# Reading an antibody interface with a Cnuibacter toxin

The target is a toxin from Cnuibacter physcomitrellae.

Target sequence: MGRTYWVQSAAKHGVAREDVMHVVDRPELVIRDFDPPRPPSTGRVDLYVGHTADGTLLEVLLDVDAVAERVTVFHAMPLRRSIAERAIRMARERQ

Starting antibody Fv, numbered sequentially along each chain: VH: EVQLVESGAEVVKPGASVKMSCKASGYTFTSYYMHWIKQTPGQGLEWIGAINPGDGSTSYTQKFKVKATLTSDKSSSTAYMQLSSLTSEDSAVYFCARNMPGFRSILEYWGQGTSVTVSS VL: DIVMTQSPASLTVSLGQRATISCRASKSINPDYEPYVHWYQQRPGQPPKLLIYLDSILQSGVPARFNGSGSGTDFTLNIHPVEEEDAATYYCQHIYGYTITFGSGTKLEIK

Computed backbone of the complex, before any changes:
């Protein structure tokens, strides 16, 4: 992957960039194609779930542009149960 | 379906080592962590550590870092735990457990347990 | 270092009544820290079995009479109505970093 980019929405819930990078580097769960592309972007939207260094579970959404070799973090917040349930269902279905 | 079958009970002398196994079936062995948990008679559960069979990486609770060694064999879908320098405090039931898809620390399936008795 | 305190250590409940089991995490050092709790049931002579994960989500095959709830550092497992087969020891579980910690356990007996 190339460089990681950040948009303002990634900071909306007060999650530090260092915590997001910890999750992205050491995820518990990665679901590719979690959501449809976010116009005007055509990038794949992937979900990362993992812990911060102090044990908080986060959900992180990435816009992945494989052609440009660019990854953009546009969402990060404490994990919601509905997101976890959906992610687990998707992971089981893809086995 | 998913099954974890552990090796049989062990009676061993102090100072010896023991190696127990956990044979996995019904899923892709290298796609999940295998955890090991100690249960002392009349006591609770104590997490020992986990191995990722996909890359061989391990993690341990500090208490068990010297006591336990976790390994795995992809070709037989089997995880192993070796306990060294056994004392009476190591007498316990030891479980293997597999995580839930995508959440490495939520323990969805458990083996039946291996009883280890350390006696003189 | 997180200690999970369960209460009560044991309880006896009449068939058909409600059992309430509590689990408390010892730390509130970080106000942004909200641990999720998982619950396991262990019947005598059996391995533990996952009942509830992420506080309140029932594992597949677990009856609806099991209910988990909680927030902050205080978590509760409710069983209503209690049935004979619920006689077991119940453990909560927490994760801090990558370290798994189990609660001390609560033994439920049916009278």
């Amino acid at each position: 992957m190339g460089r990681t980019y950040w948009v303002q929405s990634a900071a909306k819930h007060g999650v530090a960039r260092e915590d997001v990078m910890h999750v992205v580097d050491r995820p518990e769960l990665v679901i590719r194609d979690f959501d449809p592309p976010r116009p005007p972007s055509t990038g794949r939207v992937d979900l990362y779930v993992g812990h911060t260094a102090d044990g908080t579970l986060l959900e992180v959404l990435l816009d992945v542009d494989a052609v440009a070799e660019r990854v953009t973090v546009f969402h990060a917040m404490p994990l919601r149960r509905s997101i976890a349930e959906r992610a687990i269902r998707m992971a089981r279905e893809r086995q | 379906e998913v099954q974890l079958v552990e090796s049989g009970a062990e009676v061993v002398k102090p100072g010896a080592s023991v190696k127990m196994s956990c044979k996995a079936s019904g899923y892709t062995f290298t796609s999940y962590y295998m955890h090991w948990i100690k249960q002392t008679p009349g006591q609770g559960l104590e997490w020992i550590g986990a191995i990722n069979p996909g890359d061989g990486s391990t993690s341990y609770t500090q208490k068990f870092k010297v006591k336990a060694t976790l390994t795995s064999d992809k070709s037989s879908s089997t995880a192993y735990m070796q306990l060294s320098s056994l004392t009476s405090e190591d007498s316990a039931v030891y479980f293997c457990a597999r995580n839930m898809p995508g959440f490495r620390s939520i323990l969805e399936y458990w083996g039946q347990g291996t009883s280890v008795t350390v006696s003189s | 270092d997180i200690v999970m305190t369960q209460s009560p250590a044991s309880l006896t409940v009449s068939l058909g009544q409600r059992a309430t089991i509590s689990c408390r995490a010892s730390k509130s050092i970080n106000p942004d820290y909200e641990p999720y709790v998982h619950w396991y049931q262990q019947r005598p002579g059996q391995p533990p079995k996952l009942l509830i994960y992420l506080d309140s989500i029932l594992q597949s095959g677990v009856p609806a009479r099991f209910n988990g709830s909680g927030s902050g550092t205080d978590f509760t497992l409710n069983i209503h109505p209690v049935e004979e087969e619920d006689a077991a020891t119940y453990y909560c579980q927490h994760i801090y970093g990558y370290t798994i910690t189990f609660g001390s356990g609560t033994k439920l007996e049916i009278k």

All structures and outcomes here are computed predictions, and none comes from a measurement.

## CDR-L1 and CDR-H3

What happens when light N30→T shortens a polar side chain in CDR-L1?

Prediction: The variant ranks about level with the starting design, which remains the baseline. The asparagine hydrogen-bonds to target D54, whereas threonine finds no lasting partner. That bond appears dispensable in this setting.

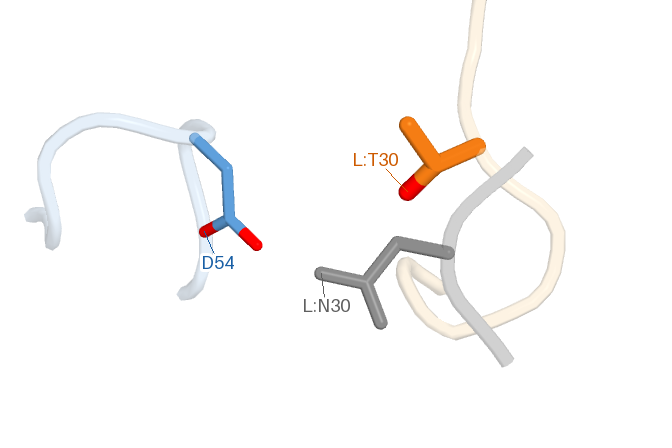
Light N30→T beside target D54, with the old side chain gray, the new one orange and the target blue. Each close-up shows one of several predicted models, with close polar atoms joined by dashes; the description keeps to bonds found in a majority of the models.

How does heavy R104→N, which removes a positive charge from CDR-H3, fare?

Prediction: It is expected to weaken binding and is set aside. Arginine lies against target E28, forming a salt bridge and a backbone hydrogen bond. With asparagine, the antibody cannot be placed reliably on the target. The shorter, neutral side chain may lack the reach or charge that suits this acidic spot.

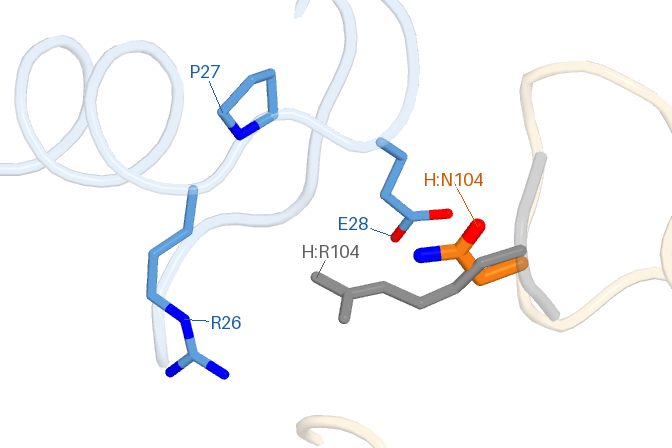
Heavy R104→N with target R26, P27 and E28.

What follows from light Y36→V, a smaller side chain in CDR-L1?

Prediction: Computed affinity decreases, so tyrosine stays. It rests against target L57, L79 and R81 and hydrogen-bonds to the backbone of L79. The valine variant yields no dependable arrangement of the complex, perhaps because a short side chain that branches next to the backbone fits this surface poorly.

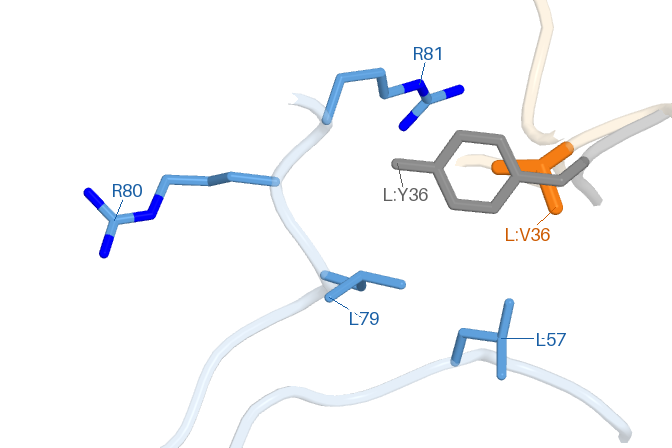
Light Y36→V with target L57, L79, R80 and R81.

And what of heavy P101→I, which takes a proline out of CDR-H3?

Prediction: This variant ranks higher and becomes the baseline. Proline touches target A91 and R92 at the end of a helix, while isoleucine touches A91 and the terminal Q95. Nearby, heavy F103 trades target L29 for L57, and heavy M100 leaves target I88. A freer backbone or a longer aliphatic side chain may help the loop settle.

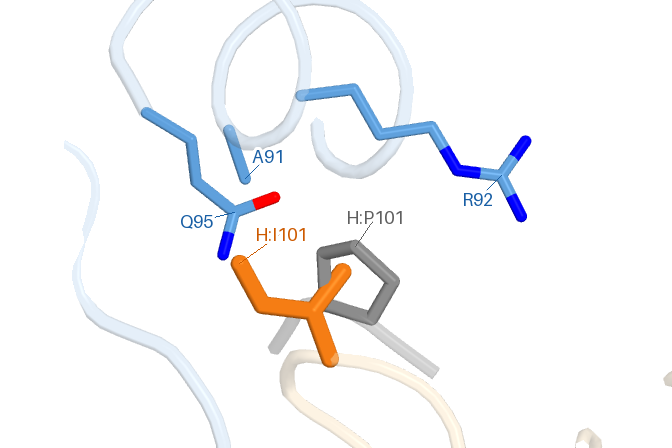
Heavy P101→I with target A91, R92 and Q95.

## CDR-L2 and CDR-L1

How does CDR-L2 respond to light L54→T?

Prediction: The substitution is predicted to destabilize the complex severely, and leucine is retained. Its backbone hydrogen-bonds to target R81. Threonine could in principle do the same, yet no trustworthy binding geometry emerges. The bond alone does not explain this; leucine's side chain may help position the loop.

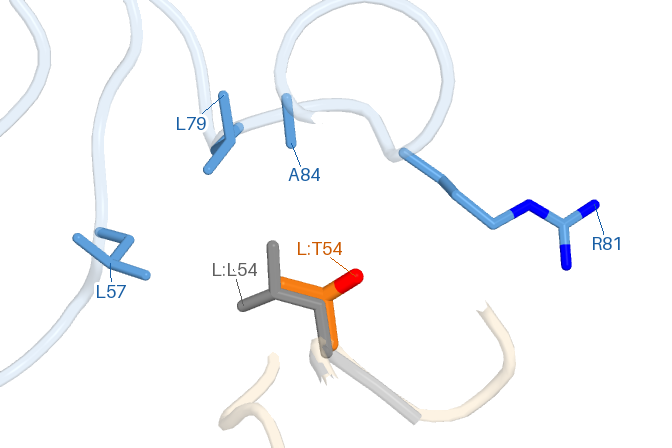
Light L54→T with target L57, L79, R81 and A84.

What does light D32→S do by removing an acid from CDR-L1?

Prediction: Modelled affinity increases, and serine joins the baseline. Aspartate only grazes target P78, whereas serine makes a backbone hydrogen bond to target T56. The antibody shifts: light E34 meets target L57, light Y98 bonds to target E28 and heavy M100 regains target I88, while light Y33 leaves target T56 and P78. Shedding negative charge near target D54 may permit this new seating.

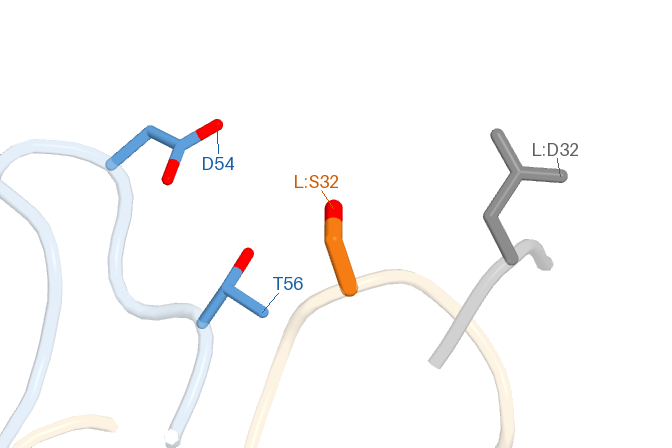
Light D32→S with target D54 and T56, the old binder overlaid on the new pose.

## CDR-H3 and CDR-L3

What comes of an aromatic ring in CDR-H3, through heavy M100→F?

Prediction: The variant ranks lower and is dropped. Methionine leans on target I88, and phenylalanine reaches both I88 and R92. Meanwhile target E28 loses its hydrogen bond from light Y98 and gains one from the heavy R104 backbone. These contacts do not explain the decline, but they show that touching more of the target need not help.

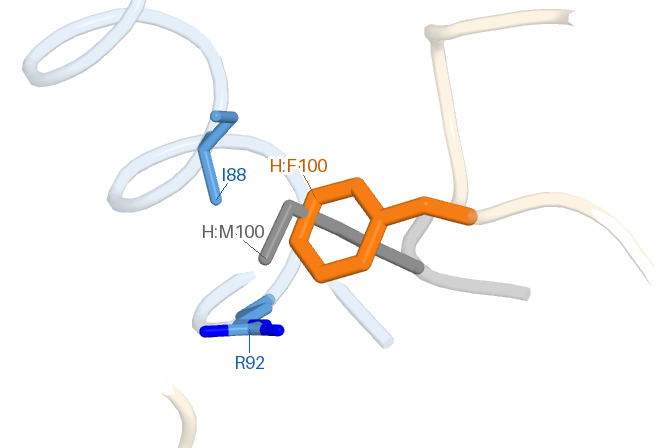
Heavy M100→F with target I88 and R92.

How about the same ring in CDR-L3, through light I95→F?

Prediction: It is predicted to be tolerated, leaving the baseline unchanged. Isoleucine has no persistent contact at this stage, while phenylalanine meets target H51. Light Y98 also moves its hydrogen bond from target E28 to the backbone of target T52. The rearrangement seems to be an even trade.

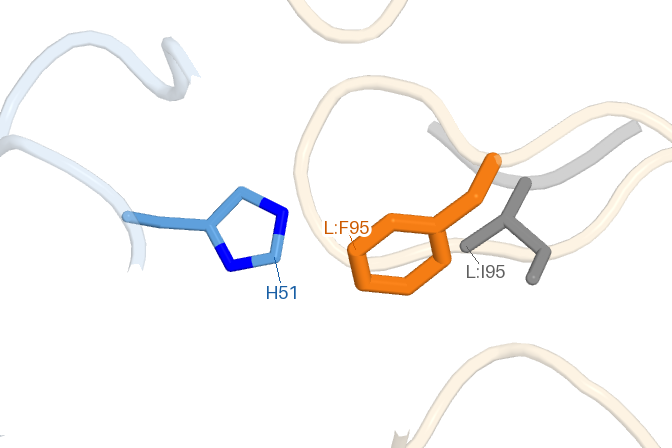
Light I95→F beside target H51.

What if heavy G102→N adds a side chain in the middle of CDR-H3?

Prediction: Computed affinity decreases sharply, so glycine stays. It only skims target E28 and L29, yet with asparagine the complex has no convincing geometry. Glycine takes little room and allows unusual backbone angles, and either property could matter directly beside heavy F103.

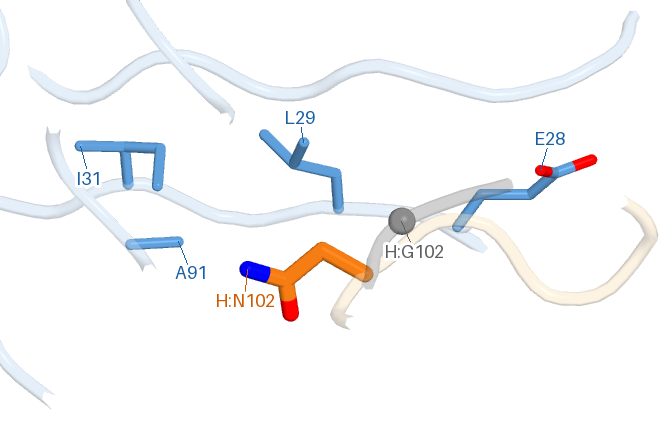
Heavy G102→N with target E28, L29, I31 and A91.

## CDR-L1 and CDR-L3

Where does light Y36→L, another aliphatic choice in CDR-L1, leave the design?

Prediction: It ranks about the same, and the baseline keeps tyrosine. The hydrogen bond to the target L79 backbone goes, and firm contact with target R81 gives way to a slight brush with L57 and R81. Elsewhere, heavy F103 gains target V49 and heavy R104 recovers its salt bridge to target E28, though other contacts lapse. Neither ring nor hydroxyl seems essential, so leucine's length or branching may be what separates it from valine.

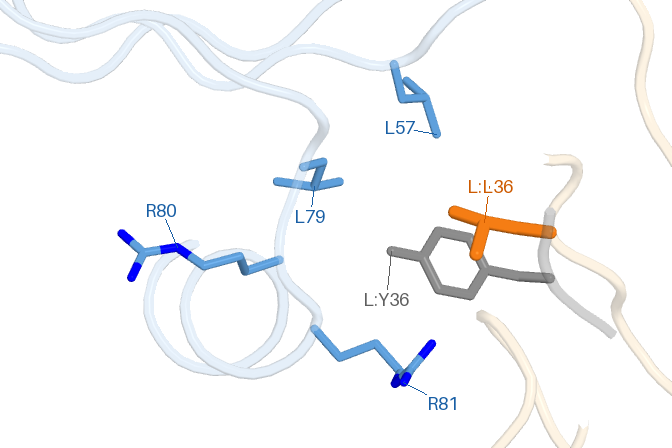
Light Y36→L with target L57, L79, R80 and R81.

What is the effect of enlarging a CDR-L3 ring with light Y98→W?

Prediction: Modelled affinity is essentially unchanged, and the substitution is not adopted. Tyrosine lies against target E28 and H51 and hydrogen-bonds to E28; tryptophan holds no stable contact. Compensation may come from heavy R104 pairing with target E28 and light Y96 bonding to the target D54 backbone.

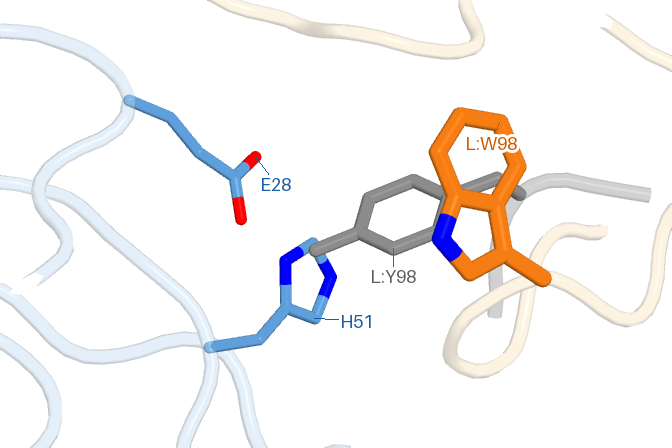
Light Y98→W with target E28 and H51.

What happens when light E34→L exchanges charge for hydrocarbon in CDR-L1?

Prediction: It is predicted to strengthen binding greatly and is carried forward. Glutamate hydrogen-bonds to target H51 and touches target L57. Leucine instead sits against target P78 and bonds through its backbone to target T56. Across the interface, heavy I101 gains target R92 and heavy F103 gains target V49. A nonpolar side chain plausibly suits the proline ring and avoids the cost of partly burying a charge.

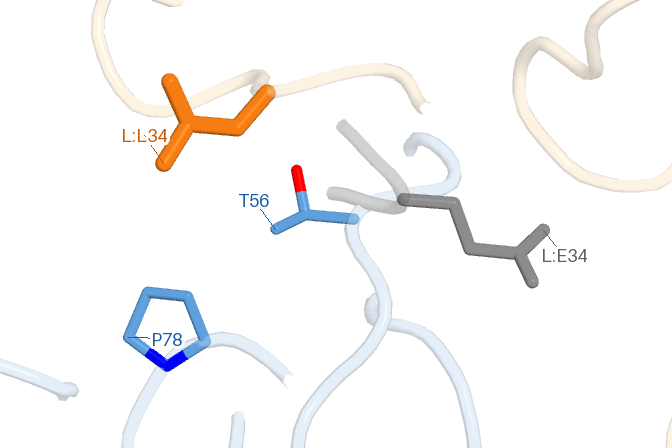
Light E34→L with target T56 and P78, the old binder overlaid on the new pose.

How does CDR-L3 take a positive charge, introduced by light G97→K?

Prediction: The variant ranks far lower and is discarded. Glycine makes a backbone-to-backbone hydrogen bond with target D54, and with lysine that bond moves to target A53. Light S32 loses its bond to target T56, and heavy E108 its salt bridge to target R92. Making room for lysine may displace the antibody, with no salt bridge to D54 in return.

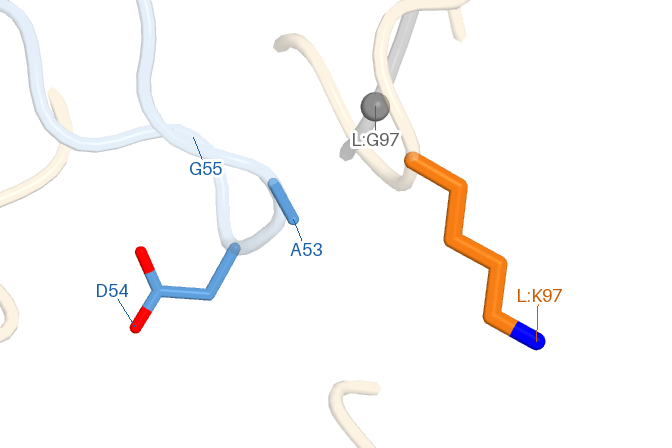
Light G97→K with target A53, D54 and G55.

And a positive charge one position earlier, with light Y96→R?

Prediction: This is expected to be highly damaging, so tyrosine remains. Its ring rests on target D54, while arginine makes only glancing contact with D54 and G55. Light N30 and S32 also lose their hydrogen bonds to the target. The ring's shape seems to serve this turn better than an opposite charge does.

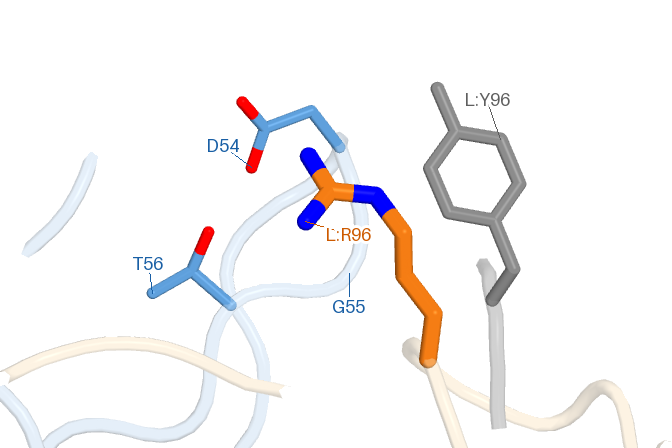
Light Y96→R with target D54, G55 and T56, the old binder overlaid on the new pose.

## Along the target's C-terminal helix

What does a bulkier CDR-H3 residue bring in heavy I101→Y?

Prediction: Computed affinity decreases steeply, and isoleucine is kept. It contacts target A91, R92 and Q95; tyrosine keeps A91 and Q95 but exchanges R92 for L29. Heavy F103 comes away from target L57 and L79, and heavy Y32 loses its bond to target Q95. The larger ring probably pushes the loop out of its hydrophobic seat.

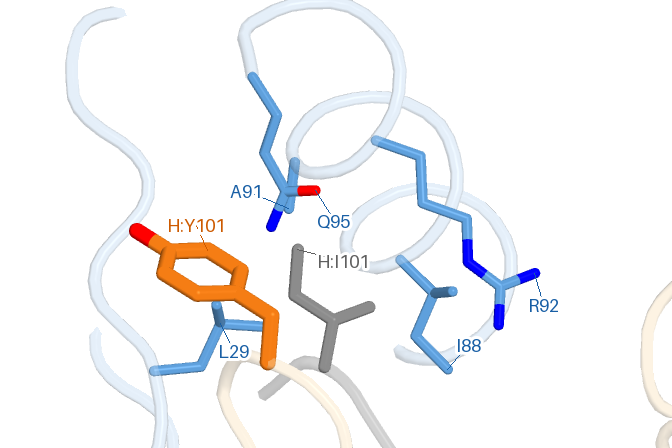
Heavy I101→Y with target L29, I88, A91, R92 and Q95.

How does a more flexible side chain fare in CDR-L2, with light I57→M?

Prediction: The ranking hardly moves, and the baseline stands. Methionine lies along target R81 and E85 just as isoleucine does, although light Y53 in the framework loses touch with target I88. Either side chain can presumably cover the hydrocarbon stems of these charged residues.

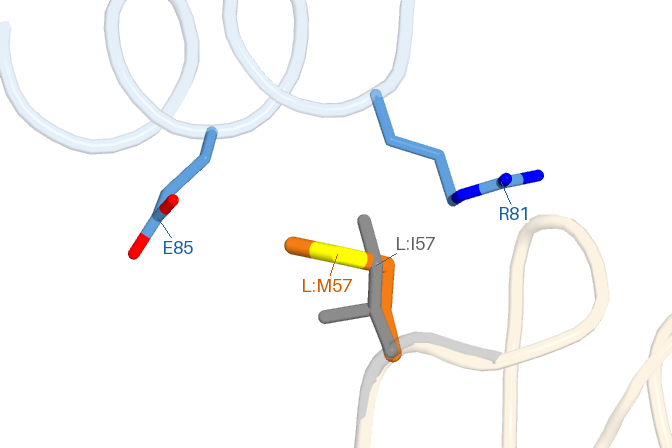
Light I57→M with target R81 and E85.

What about a hydroxyl-bearing ring at that site, with light I57→Y?

Prediction: It is predicted to weaken binding substantially and is not kept. Tyrosine touches and hydrogen-bonds to target E85 but gives up isoleucine's contact with target R81. Heavy F103 loses target L57 and L79, and heavy I101 loses target R92. Accommodating the rigid ring may cost more across the interface than the new bond repays.

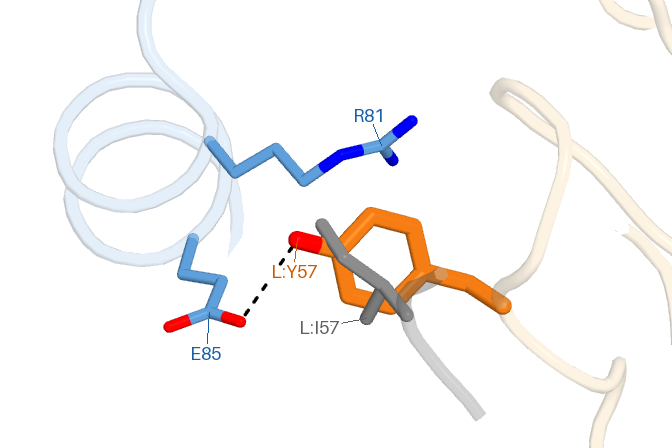
Light I57→Y with target R81 and E85.

## The middle of CDR-L1

What results when light L34→G removes the side chain altogether?

Prediction: The variant ranks far lower, so leucine stays. Glycine scarcely reaches target P78 and lacks leucine's backbone bond to target T56. Light N30 and S32 lose their bonds to target D54 and T56, respectively. Since glycine is also uncharged, leucine's advantage over glutamate probably involves filling space or steadying the loop, beyond any effect of removing charge.

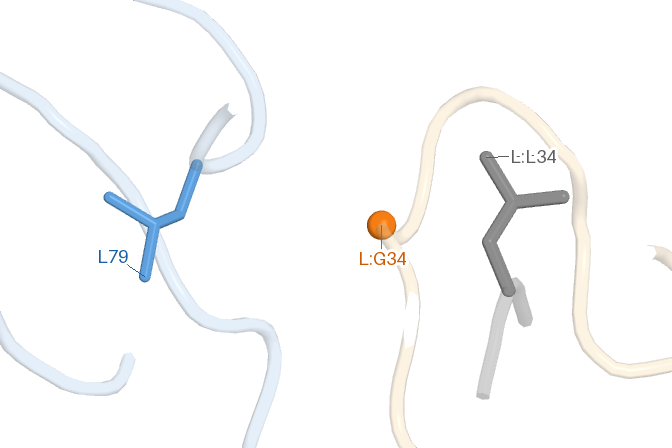
Light L34→G with target L79, the old binder overlaid on the new pose.

## The whole interface

The best design carries heavy P101→I + light D32→S + light E34→L. It ranks far higher than the starting antibody, and its interface is predicted with confidence.

Final sequence: VH: EVQLVESGAEVVKPGASVKMSCKASGYTFTSYYMHWIKQTPGQGLEWIGAINPGDGSTSYTQKFKVKATLTSDKSSSTAYMQLSSLTSEDSAVYFCARNMIGFRSILEYWGQGTSVTVSS VL: DIVMTQSPASLTVSLGQRATISCRASKSINPSYLPYVHWYQQRPGQPPKLLIYLDSILQSGVPARFNGSGSGTDFTLNIHPVEEEDAATYYCQHIYGYTITFGSGTKLEIK

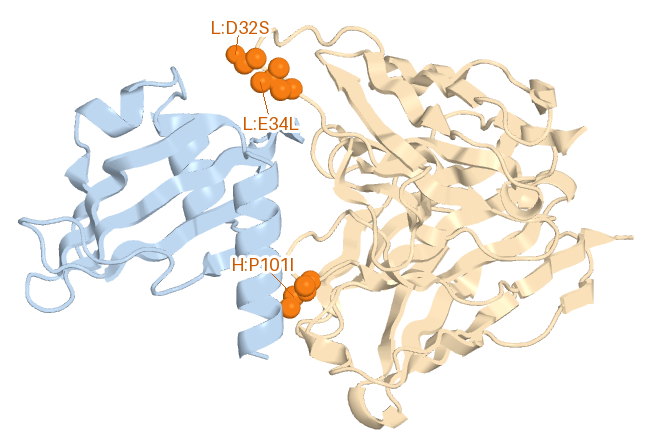
The whole final complex, with the target pale blue, the binder pale orange and the side chains that differ from the start as orange spheres.

So what does this target want from a binder? In CDR-H3, the predictions favor a medium-sized aliphatic residue at heavy 101 against the end of the helix, glycine at heavy 102 and arginine at heavy 104 beside target E28. Heavy F103, though never substituted, appears to anchor the loop among target V49, L57, L79, A84 and I88.

In the light chain, they favor small, neutral serine at 32 and leucine at 34, both bonding through their backbones to target T56, with the leucine covering target P78. Light Y96 and G97 suit the turn at target D54. Around target R81, the preferences are leucine at light 54, tyrosine or leucine at light 36, and isoleucine or methionine at light 57, alongside an untested salt bridge from light D55. Light 30, 95 and 98 each accept the alternative tried.

The predictions argue against acids at light 32 and 34, the short replacements tried at light 34, 36 and 54, basic residues at light 96 and 97, and aromatic rings at heavy 100, heavy 101 and light 57. They favor judging each new contact by what it does to the fit of the whole interface.